A nanobody against an actinomycete carboxymuconolactone decarboxylase family protein

An arginine projects from a helix of the target, a carboxymuconolactone decarboxylase family protein from Actinomycetes, and meets both an aspartate and the backbone of a nanobody's CDR3 loop. Around it lies a largely helical site with aromatic, aliphatic and acidic patches. All structures and binding outcomes here come from computation, not measurement.

The target sequence is: MTTPTRPQADRPPFLDKTNPDVFAALGDVAGQVSDACEAAGLDRVDIELLNVAISQRNGCAYCTDLHTRRARKAGADQQLLDALPVWGESALFTDRQRAILDLGLTITSLPSPRRRRRAIRAGRRHLTVDQLAAVEWSAILMNAFNRVSIMSEHPVKRRSTPKNKG

The starting nanobody, 121 residues long, is: QVQLQESGGGLVQAGGSLRLSCTYSGQKLGLYKAGWFRQAPGKERETVATIRYRDGSTQYADAVKGRFTISRDNAKDTVYLEMNSLKPEDTAVYYCASKATDDFMWLEYNWGQGTQVTVSS

Predicted starting complex, target first:
């Protein structure tokens, strides 16, 4: 069952459709960040967990839907995803995953310099310099894409056909 | 969704040349880069060459530098691999692949079917 949409006159423009060259340039940056993640040897599960956590924090329904599905495809089980909003109270996450999540959410909220430095020091205990930088870029980009989708009111379609778990 | 079709493989003598082509179609908005990859019998698939759609910059595996050239023709929606000074070690199935940005983060390759290149001594 689909959710009723608002009248046409009340919908904001889709930023990706209104300025497709701008959105394409942002996509190229995302491609380079993806390459940096691969080159640094980061785990795709960990990056998709980060993407979900940031999207949940920012309240992006479209990005949460997309990246939850991608996290499952990459190997995250449902129990792990269920615990993600409360990852700080859960024993299911590894120390590396906790460091990645803490760093990305620190970038999302931009707290005091002391808190930011603490997150970086903790991250360096589990991540190489290249890995840490790629995580930071991933978090920066996820925040940008969250804003594009939120302000565009990108819809989330109801899926009526069950899908096989991978 | 981008569809990829390779052509140009075959049998060639050592020292010879081949040109592989990869024609892509379907929705092309958000394409990031294309590449050629190869897999020899009993070996892992490896990167041969990549080219970025936006600025045309290229990267090559050390084993093929100076002998292979990747290029594109936007008017024909085609990516090429010019292979010169071929060696028996270049024998492999060659795959064309591309990455798109439409999934926002950590892009996946879309793969072609592959084309056999065999270099005889």
């Amino acid at each position: 069952m689909t959710t009723p949409t608002r009248p046409q006159a009340d919908r904001p423009p889709f930023l990706d459709k209104t300025n497709p060259d701008v959105f394409a340039a942002l996509g190229d940056v995302a491609g380079q960040v993806s390459d940096a993640c691969e080159a640094a040897g980061l785990d795709r599960v960990d990056i998709e967990l980060l993407n979900v956590a940031i999207s949940q924090r920012n309240g992006c329904a479209y990005c949460t839907d997309l990246h939850t599905r991608r996290a499952r495809k990459a190997g995250a089980d449902q129990q792990l995803l269920d615990a993600l909003p409360v990852w700080g109270e859960s024993a299911l996450f590894t120390d590396r995953q906790r460091a990645i999540l803490d760093l990305g959410l620190t970038i999302t909220s931009l707290p005091s310099p002391r808190r930011r430095r603490r997150a970086i020091r903790a991250g360096r205990r589990h991540l190489t310099v290249d890995q840490l930088a790629a995580v930071e870029w991933s978090a920066i980009l996820m925040n940008a894409f969250n804003r594009v989708s939120i302000m565009s009111e990108h819809p989330v379609k109801r899926r009526s056909t069950p899908k096989n778990k991978g | 969704q981008v569809q990829l079709q390779e052509s140009g493989g075959g049998l060639v003598q050592a020292g010879g040349s081949l040109r592989l082509s990869c024609t892509y179609s379907g929705q092309k908005l958000g394409l990031y880069k294309a590449g050629w990859f190869r897999q020899a019998p009993g070996k892992e698939r490896e990167t041969v060459a990549t080219i970025r759609y936006r600025d045309g910059s290229t990267q090559y595996a050390d084993a093929v530098k100076g002998r292979f050239t990747i290029s594109r023709d936007n008017a024909k929606d085609t990516v090429y691999l010019e292979m010169n000074s071929l060696k028996p070690e270049d024998t492999a199935v060659y795959y064309c692949a591309s990455k798109a940005t439409d999934d926002f983060m950590w892009l996946e390759y879309n793969w072609g079917q592959g084309t056999q290149v065999t270099v005889s001594s």

Numbering is sequential along each chain, not by an antibody scheme. The arginine is the target's Arg70. The binder's CDR1 and CDR2 face the helix carrying target Asp28 and Asp35, while its CDR3 reaches toward target Phe145 and Arg44. Each step mutates the baseline, meaning the best design so far.

Against the starting baseline, Glu108Asp is predicted to leave affinity about where it is. The binder's Glu108, in CDR3, lies against target Arg44 and forms salt bridges with it and Lys73. The shorter aspartate keeps only the Arg44 bridge, which suggests that reaching Lys73 adds little. The baseline stays.

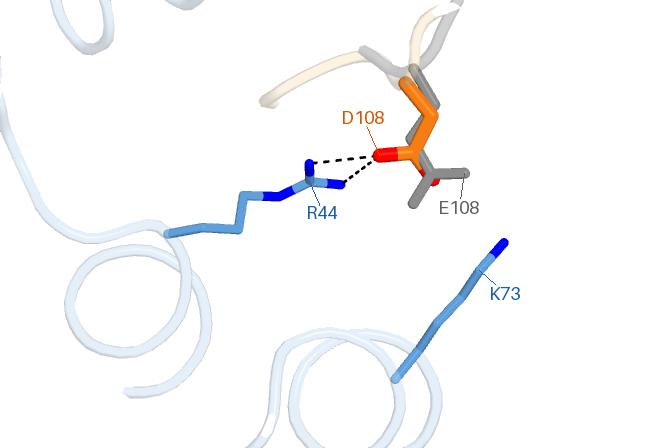
Glu108Asp beside target Arg44 and Lys73, with the old side chain gray, the new one orange and target residues blue. These views use one predicted model apiece and draw its polar contacts as dashes; the text counts only contacts that most of the models share.

Tyr32Met/Phe104Tyr appears strongly detrimental to predicted binding. The binder's Tyr32, in CDR1, rests on target Asp28, Gly31, Gln32 and Asp35, hydrogen bonding to Asp35 and the Gln32 backbone. Its Phe104 sits among target Phe23, Tyr62, Leu66 and Phe145. Methionine gives up a ring and a hydroxyl, while tyrosine brings a hydroxyl to a hydrophobic patch. The variant has no reliable placement, and either mutation could be responsible. Neither is kept.

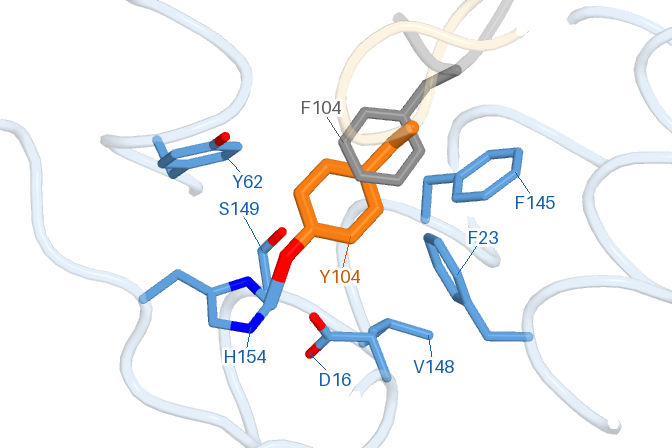
Phe104Tyr with target residues including Phe23, Tyr62 and Phe145.

Once Thr101Gln/Glu108Gln is in the sequence, affinity is expected to be roughly unchanged. Binder position 101, in CDR3, touches target Gly27 with either side chain. Gln108 still lies against target Arg44 but, being neutral, forms no salt bridges. The charge at 108 therefore seems dispensable, although the mutations could offset each other. The baseline stays.

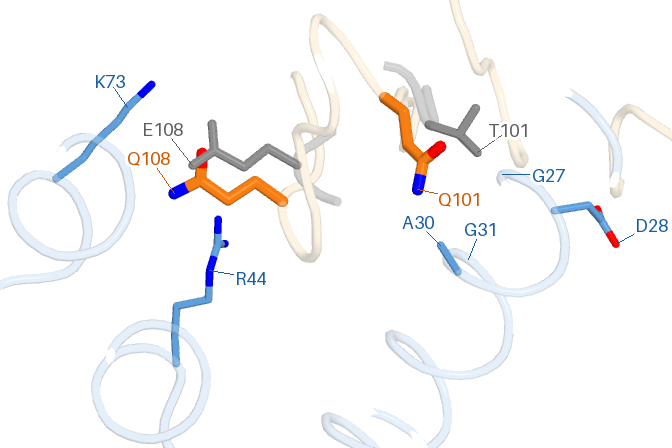
Thr101Gln/Glu108Gln with target Gly27, Arg44 and Lys73.

With Arg54Leu, the binder is predicted to hold the target more tightly. Its Arg54, in CDR2, leans on target Ala25 and Asp28 without forming a salt bridge. Leucine keeps the Asp28 contact, and elsewhere the backbone of binder Trp106 loses a hydrogen bond to target Arg70. The contacts do not explain the gain, though a long, flexible cation with no ionic partner may simply be costly to hold in place. Leu54 joins the baseline.

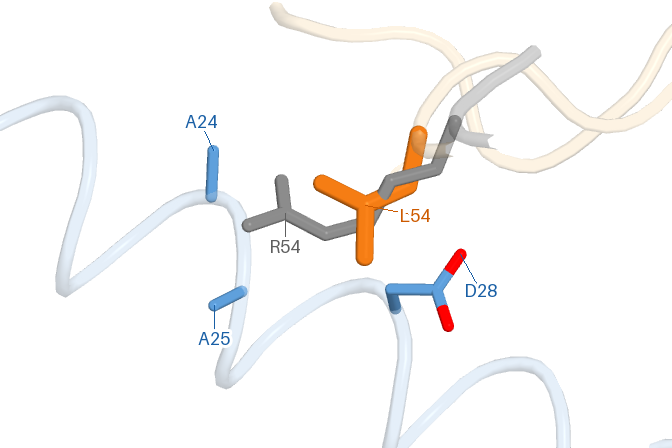
Arg54Leu near target Ala24, Ala25 and Asp28.

What Lys33Leu does, in the prediction, is lower affinity sharply. The binder's Lys33, in CDR1, forms a salt bridge with target Asp35. Leucine has nothing to offer a carboxylate, and no dependable complex emerges. Unlike the arginine just replaced, this cation has an ionic partner, and the pairing appears central to the fit. Lys33 stays.

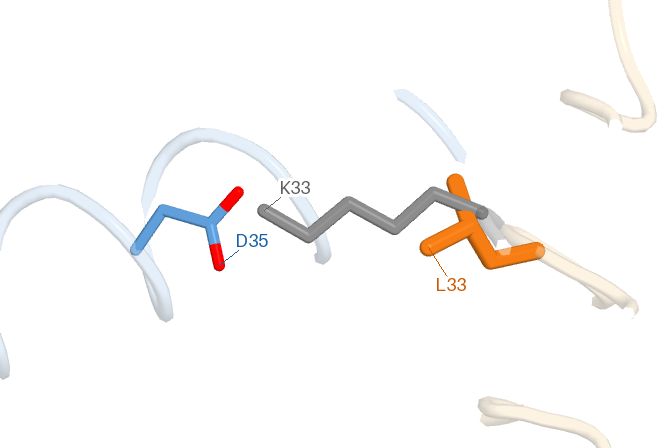
Lys33Leu beside target Asp35.

The Met105Glu/Trp106Phe variant is expected to lose affinity. The binder's Met105 lies among target Asn51, Ser138, Leu141 and Phe145, while Trp106 covers Cys37, Glu38, Leu42, Asp43, Arg44 and Ile47. After mutation the binder shifts: Glu105 only grazes target Arg70, and Phe106 moves to Ala30 and Phe145. A carboxylate probably suits the partly hydrophobic pocket poorly, and phenylalanine lacks the indole's breadth and hydrogen bond donor, but the effects cannot be separated. Both mutations are dropped.

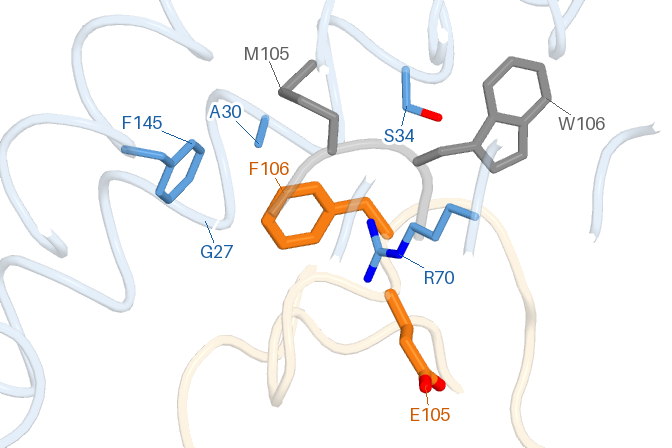
Met105Glu/Trp106Phe, with the old binder laid onto the new pose, near target Ala30, Arg70 and Phe145.

Relative to the baseline, Gly30Thr/Asp103Phe raises predicted affinity. Neither original residue has a steady contact in this baseline, binder Asp103 having lost its initial salt bridge to target Arg70. Thr30, in CDR1, now touches target Ala24. Phe103 settles among target Phe23, Tyr62, Phe145, Val148 and His154, and its backbone hydrogen bonds to His67. It thus takes over the aromatic patch first occupied by binder Phe104, which now rests on Arg70. Burying a ring here is a plausible source of the gain, but Thr30 may share the credit. Both are carried forward.

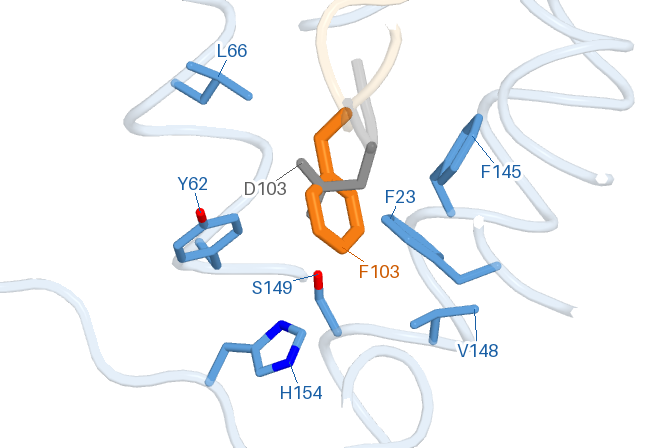
Asp103Phe among target Phe23, Tyr62, Phe145, Val148 and His154.

Tyr32Glu/Leu107Ile appears highly unfavorable to modelled binding, and the binder finds no trustworthy position. Glutamate replaces the binder's Tyr32 ring with a negative charge beside target Asp28 and Asp35, where repulsion is likely. Binder Leu107 lies on target Gly31 and Ser34, with a backbone hydrogen bond to Ser34 that a beta-branched isoleucine could disturb. The blame cannot be apportioned, and the baseline stays.

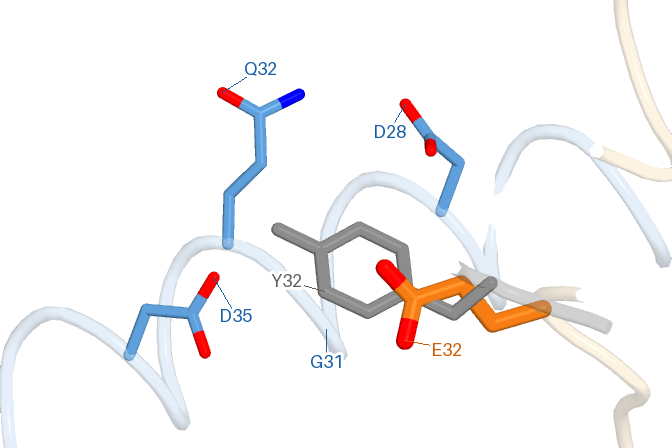
Tyr32Glu near target Asp28, Gly31, Gln32 and Asp35.

With Phe104Glu/Glu108Leu in place, affinity is predicted to be lower. Binder Glu104 gives up the ring's contact with target Arg70 and makes a backbone hydrogen bond to it, but no salt bridge. Leu108 leaves target Arg44 for Arg70 and Lys73. The whole binder shifts, and its Phe103 loses hold of target His67 and Val148. That disturbance may explain the loss, whichever mutation causes it. Neither is retained.

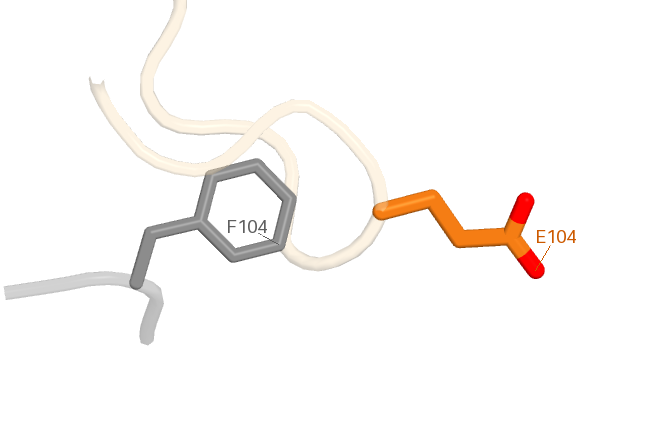
Phe104Glu, with the old binder laid onto the new pose and no target residue close enough to be drawn.

Carrying Tyr32Thr, the binder is predicted to hold the target far more loosely. Threonine touches target Gly27 and Asp28 but loses the tyrosine's contacts with Gly31, Gln32 and Asp35, hydrogen bonds included. This single mutation isolates the position: a hydroxyl on a short side chain is not enough. The ring probably both covers the helix and positions the hydroxyl, which also fits the results with methionine and glutamate. Tyr32 stays.

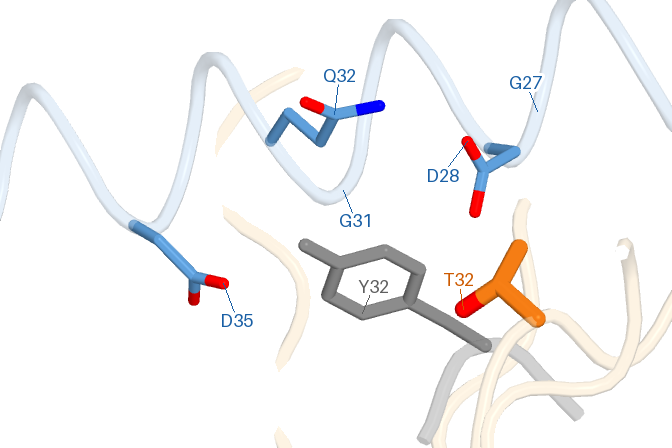
Tyr32Thr beside target Gly27, Asp28, Gly31, Gln32 and Asp35.

The computed effect of Met105Thr is to raise affinity. The binder's methionine fills its pocket without side-chain hydrogen bonds. Threonine keeps contact with target Leu141, Met142 and Phe145 and adds hydrogen bonds to Asn51 and Ser138. The pocket has both polar and hydrophobic walls, and a small neutral residue with a hydroxyl and a methyl group seems to satisfy both. Thr105 enters the baseline.

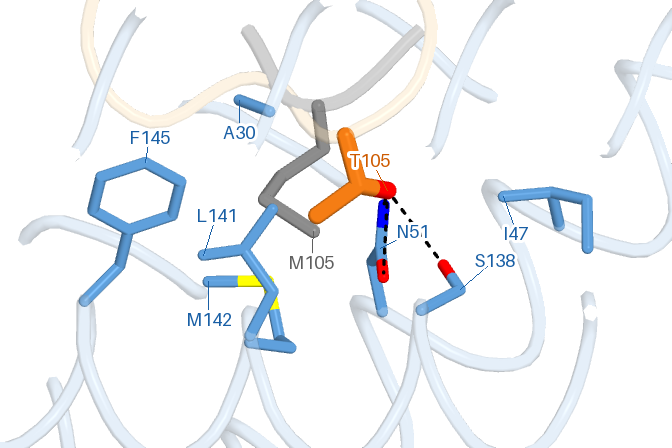
Met105Thr with target Asn51, Ser138, Leu141, Met142 and Phe145.

The Trp106Tyr variant is expected to keep about the baseline's affinity. Tyrosine covers nearly the same target surface, from Cys37 to Ile47, and hydrogen bonds to the backbone of Glu38 and Leu42. These bonds may compensate for the smaller ring, suggesting that either aromatic residue with a polar group can serve. Trp106 remains.

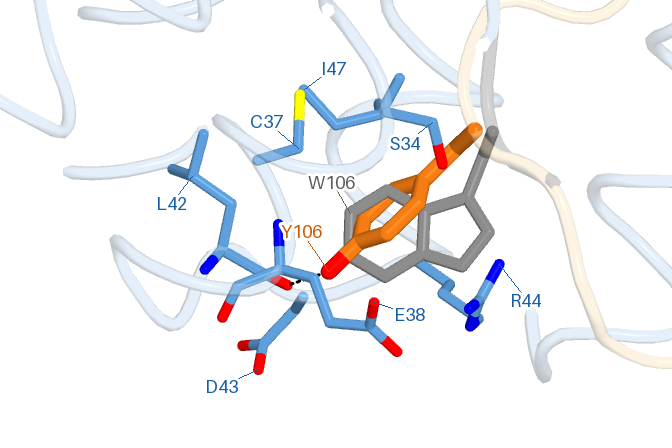
Trp106Tyr among target Cys37, Glu38, Leu42, Arg44 and Ile47.

Measured against the baseline in prediction, Thr101Lys/Thr105Pro lowers affinity greatly. Binder Lys101 gains a salt bridge to target Asp28, but binder Arg52 loses its own bridge to that residue, so the pairing merely changes hands. Pro105 touches target Ser138, lacks the threonine's hydrogen bonds and constrains the loop. Either change could contribute, and both are discarded.

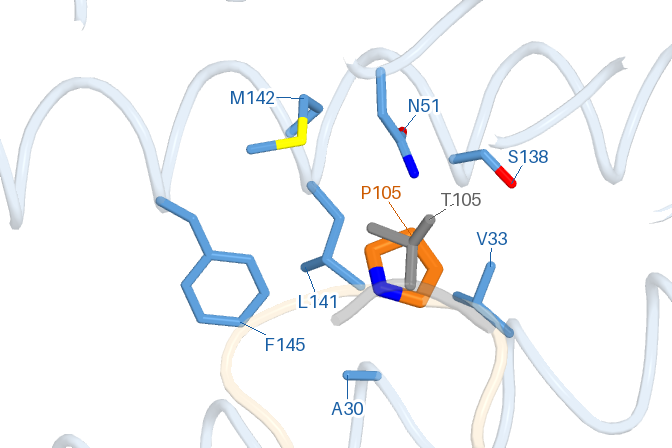
Thr105Pro near target Asn51, Ser138, Leu141 and Phe145.

Thr101Ile/Phe104Gln appears detrimental to predicted binding. Binder Ile101 touches target Gly27 as threonine does. Phe104 lies on target Leu66 and Arg70, whereas glutamine only brushes Leu66. The binder shifts and its Phe103 loses target His67 and Val148, as in the step containing Glu104. A long polar side chain at 104 may unsettle the loop, though neither step tests that alone. The baseline stays.

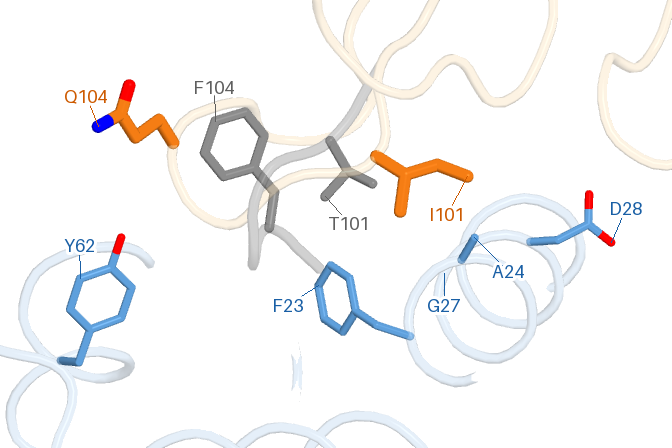
Thr101Ile/Phe104Gln, with the old binder laid onto the new pose, near target Phe23, Gly27 and Tyr62.

Once Phe104Gly is introduced, affinity is expected to be higher. Glycine gives up the packing on target Leu66 and Arg70 and makes only glancing contacts, but its neighbors gain. Binder Asp102 forms a salt bridge with Arg70, and Phe103 extends to target Cys63 and Ser149. Removing the side chain probably gives the loop room and flexibility that glutamate and glutamine do not. Gly104 is carried forward.

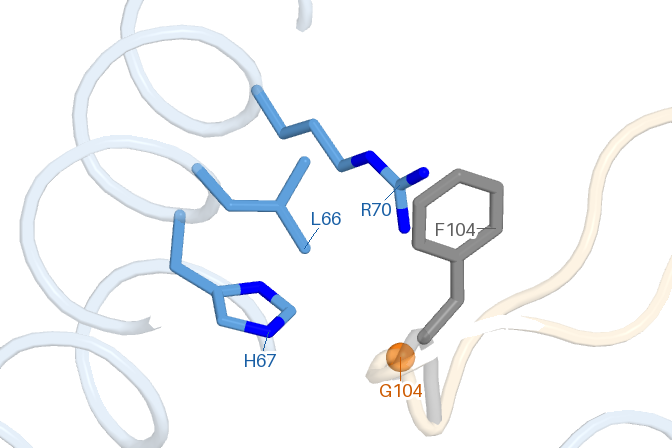
Phe104Gly beside target Leu66, His67 and Arg70.

With Thr105Gly, the binder is predicted to grip the target more loosely. Glycine loses the hydrogen bonds to target Asn51 and Ser138 and the packing on Leu141. The salt bridge from binder Asp102 to target Arg70 also goes, replaced by backbone hydrogen bonds. Unlike its neighbor, this side chain occupies a pocket, and emptying it seems to outweigh any added flexibility. Thr105 stays.

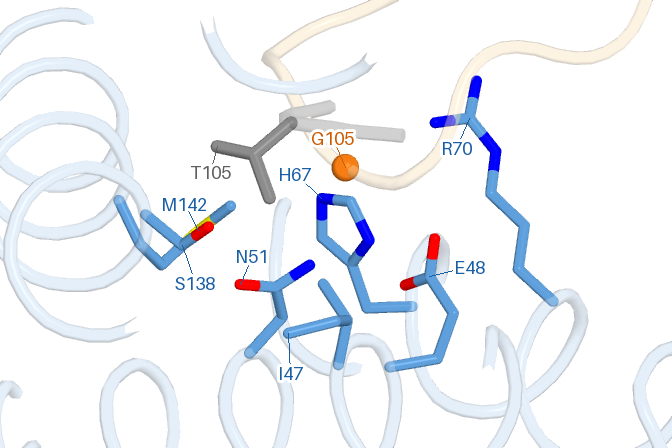
Thr105Gly near target Asn51, Arg70, Ser138 and Met142.

The best design overall carries Gly30Thr/Arg54Leu/Asp103Phe/Phe104Gly/Met105Thr. It is predicted to bind far better than the starting nanobody, with a confidently modelled interface.

Its sequence is: QVQLQESGGGLVQAGGSLRLSCTYSGQKLTLYKAGWFRQAPGKERETVATIRYLDGSTQYADAVKGRFTISRDNAKDTVYLEMNSLKPEDTAVYYCASKATDFGTWLEYNWGQGTQVTVSS

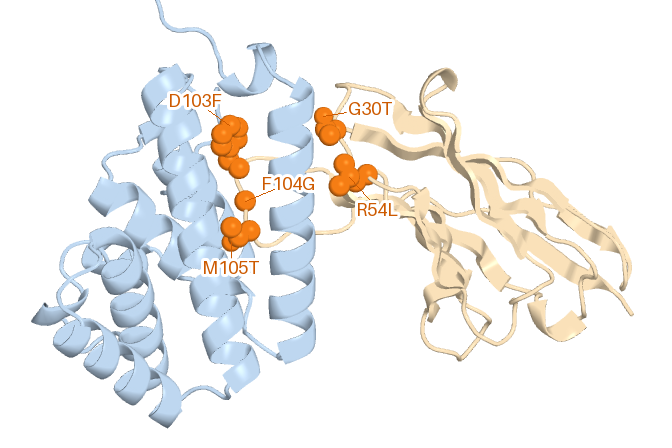
The whole final complex, with the target pale blue, the binder pale orange and side chains that differ from the start as orange spheres.

Along the target's acidic helix, the predictions favor tyrosine at binder position 32 and lysine at 33, both engaging Asp35. Binder Arg52 and Lys99 supply further salt bridges, though neither is varied here, and leucine is preferred to an unpaired arginine at 54. In CDR3, they favor phenylalanine at 103 against target Phe23, Tyr62 and Phe145, a choice made together with Thr30. They also favor glycine at 104, which accompanies the pairing of binder Asp102 with target Arg70, threonine at 105 for target Asn51 and Ser138, and tryptophan or tyrosine at 106. Positions 101 and 108 tolerate glutamine, and 108 also aspartate.

The predictions argue most clearly against losing the ring at binder position 32, removing the charge at 33 or emptying the pocket at 105. With less certainty, because they appear only in paired mutations, they also disfavor long polar residues at 104 and glutamate or proline at 105.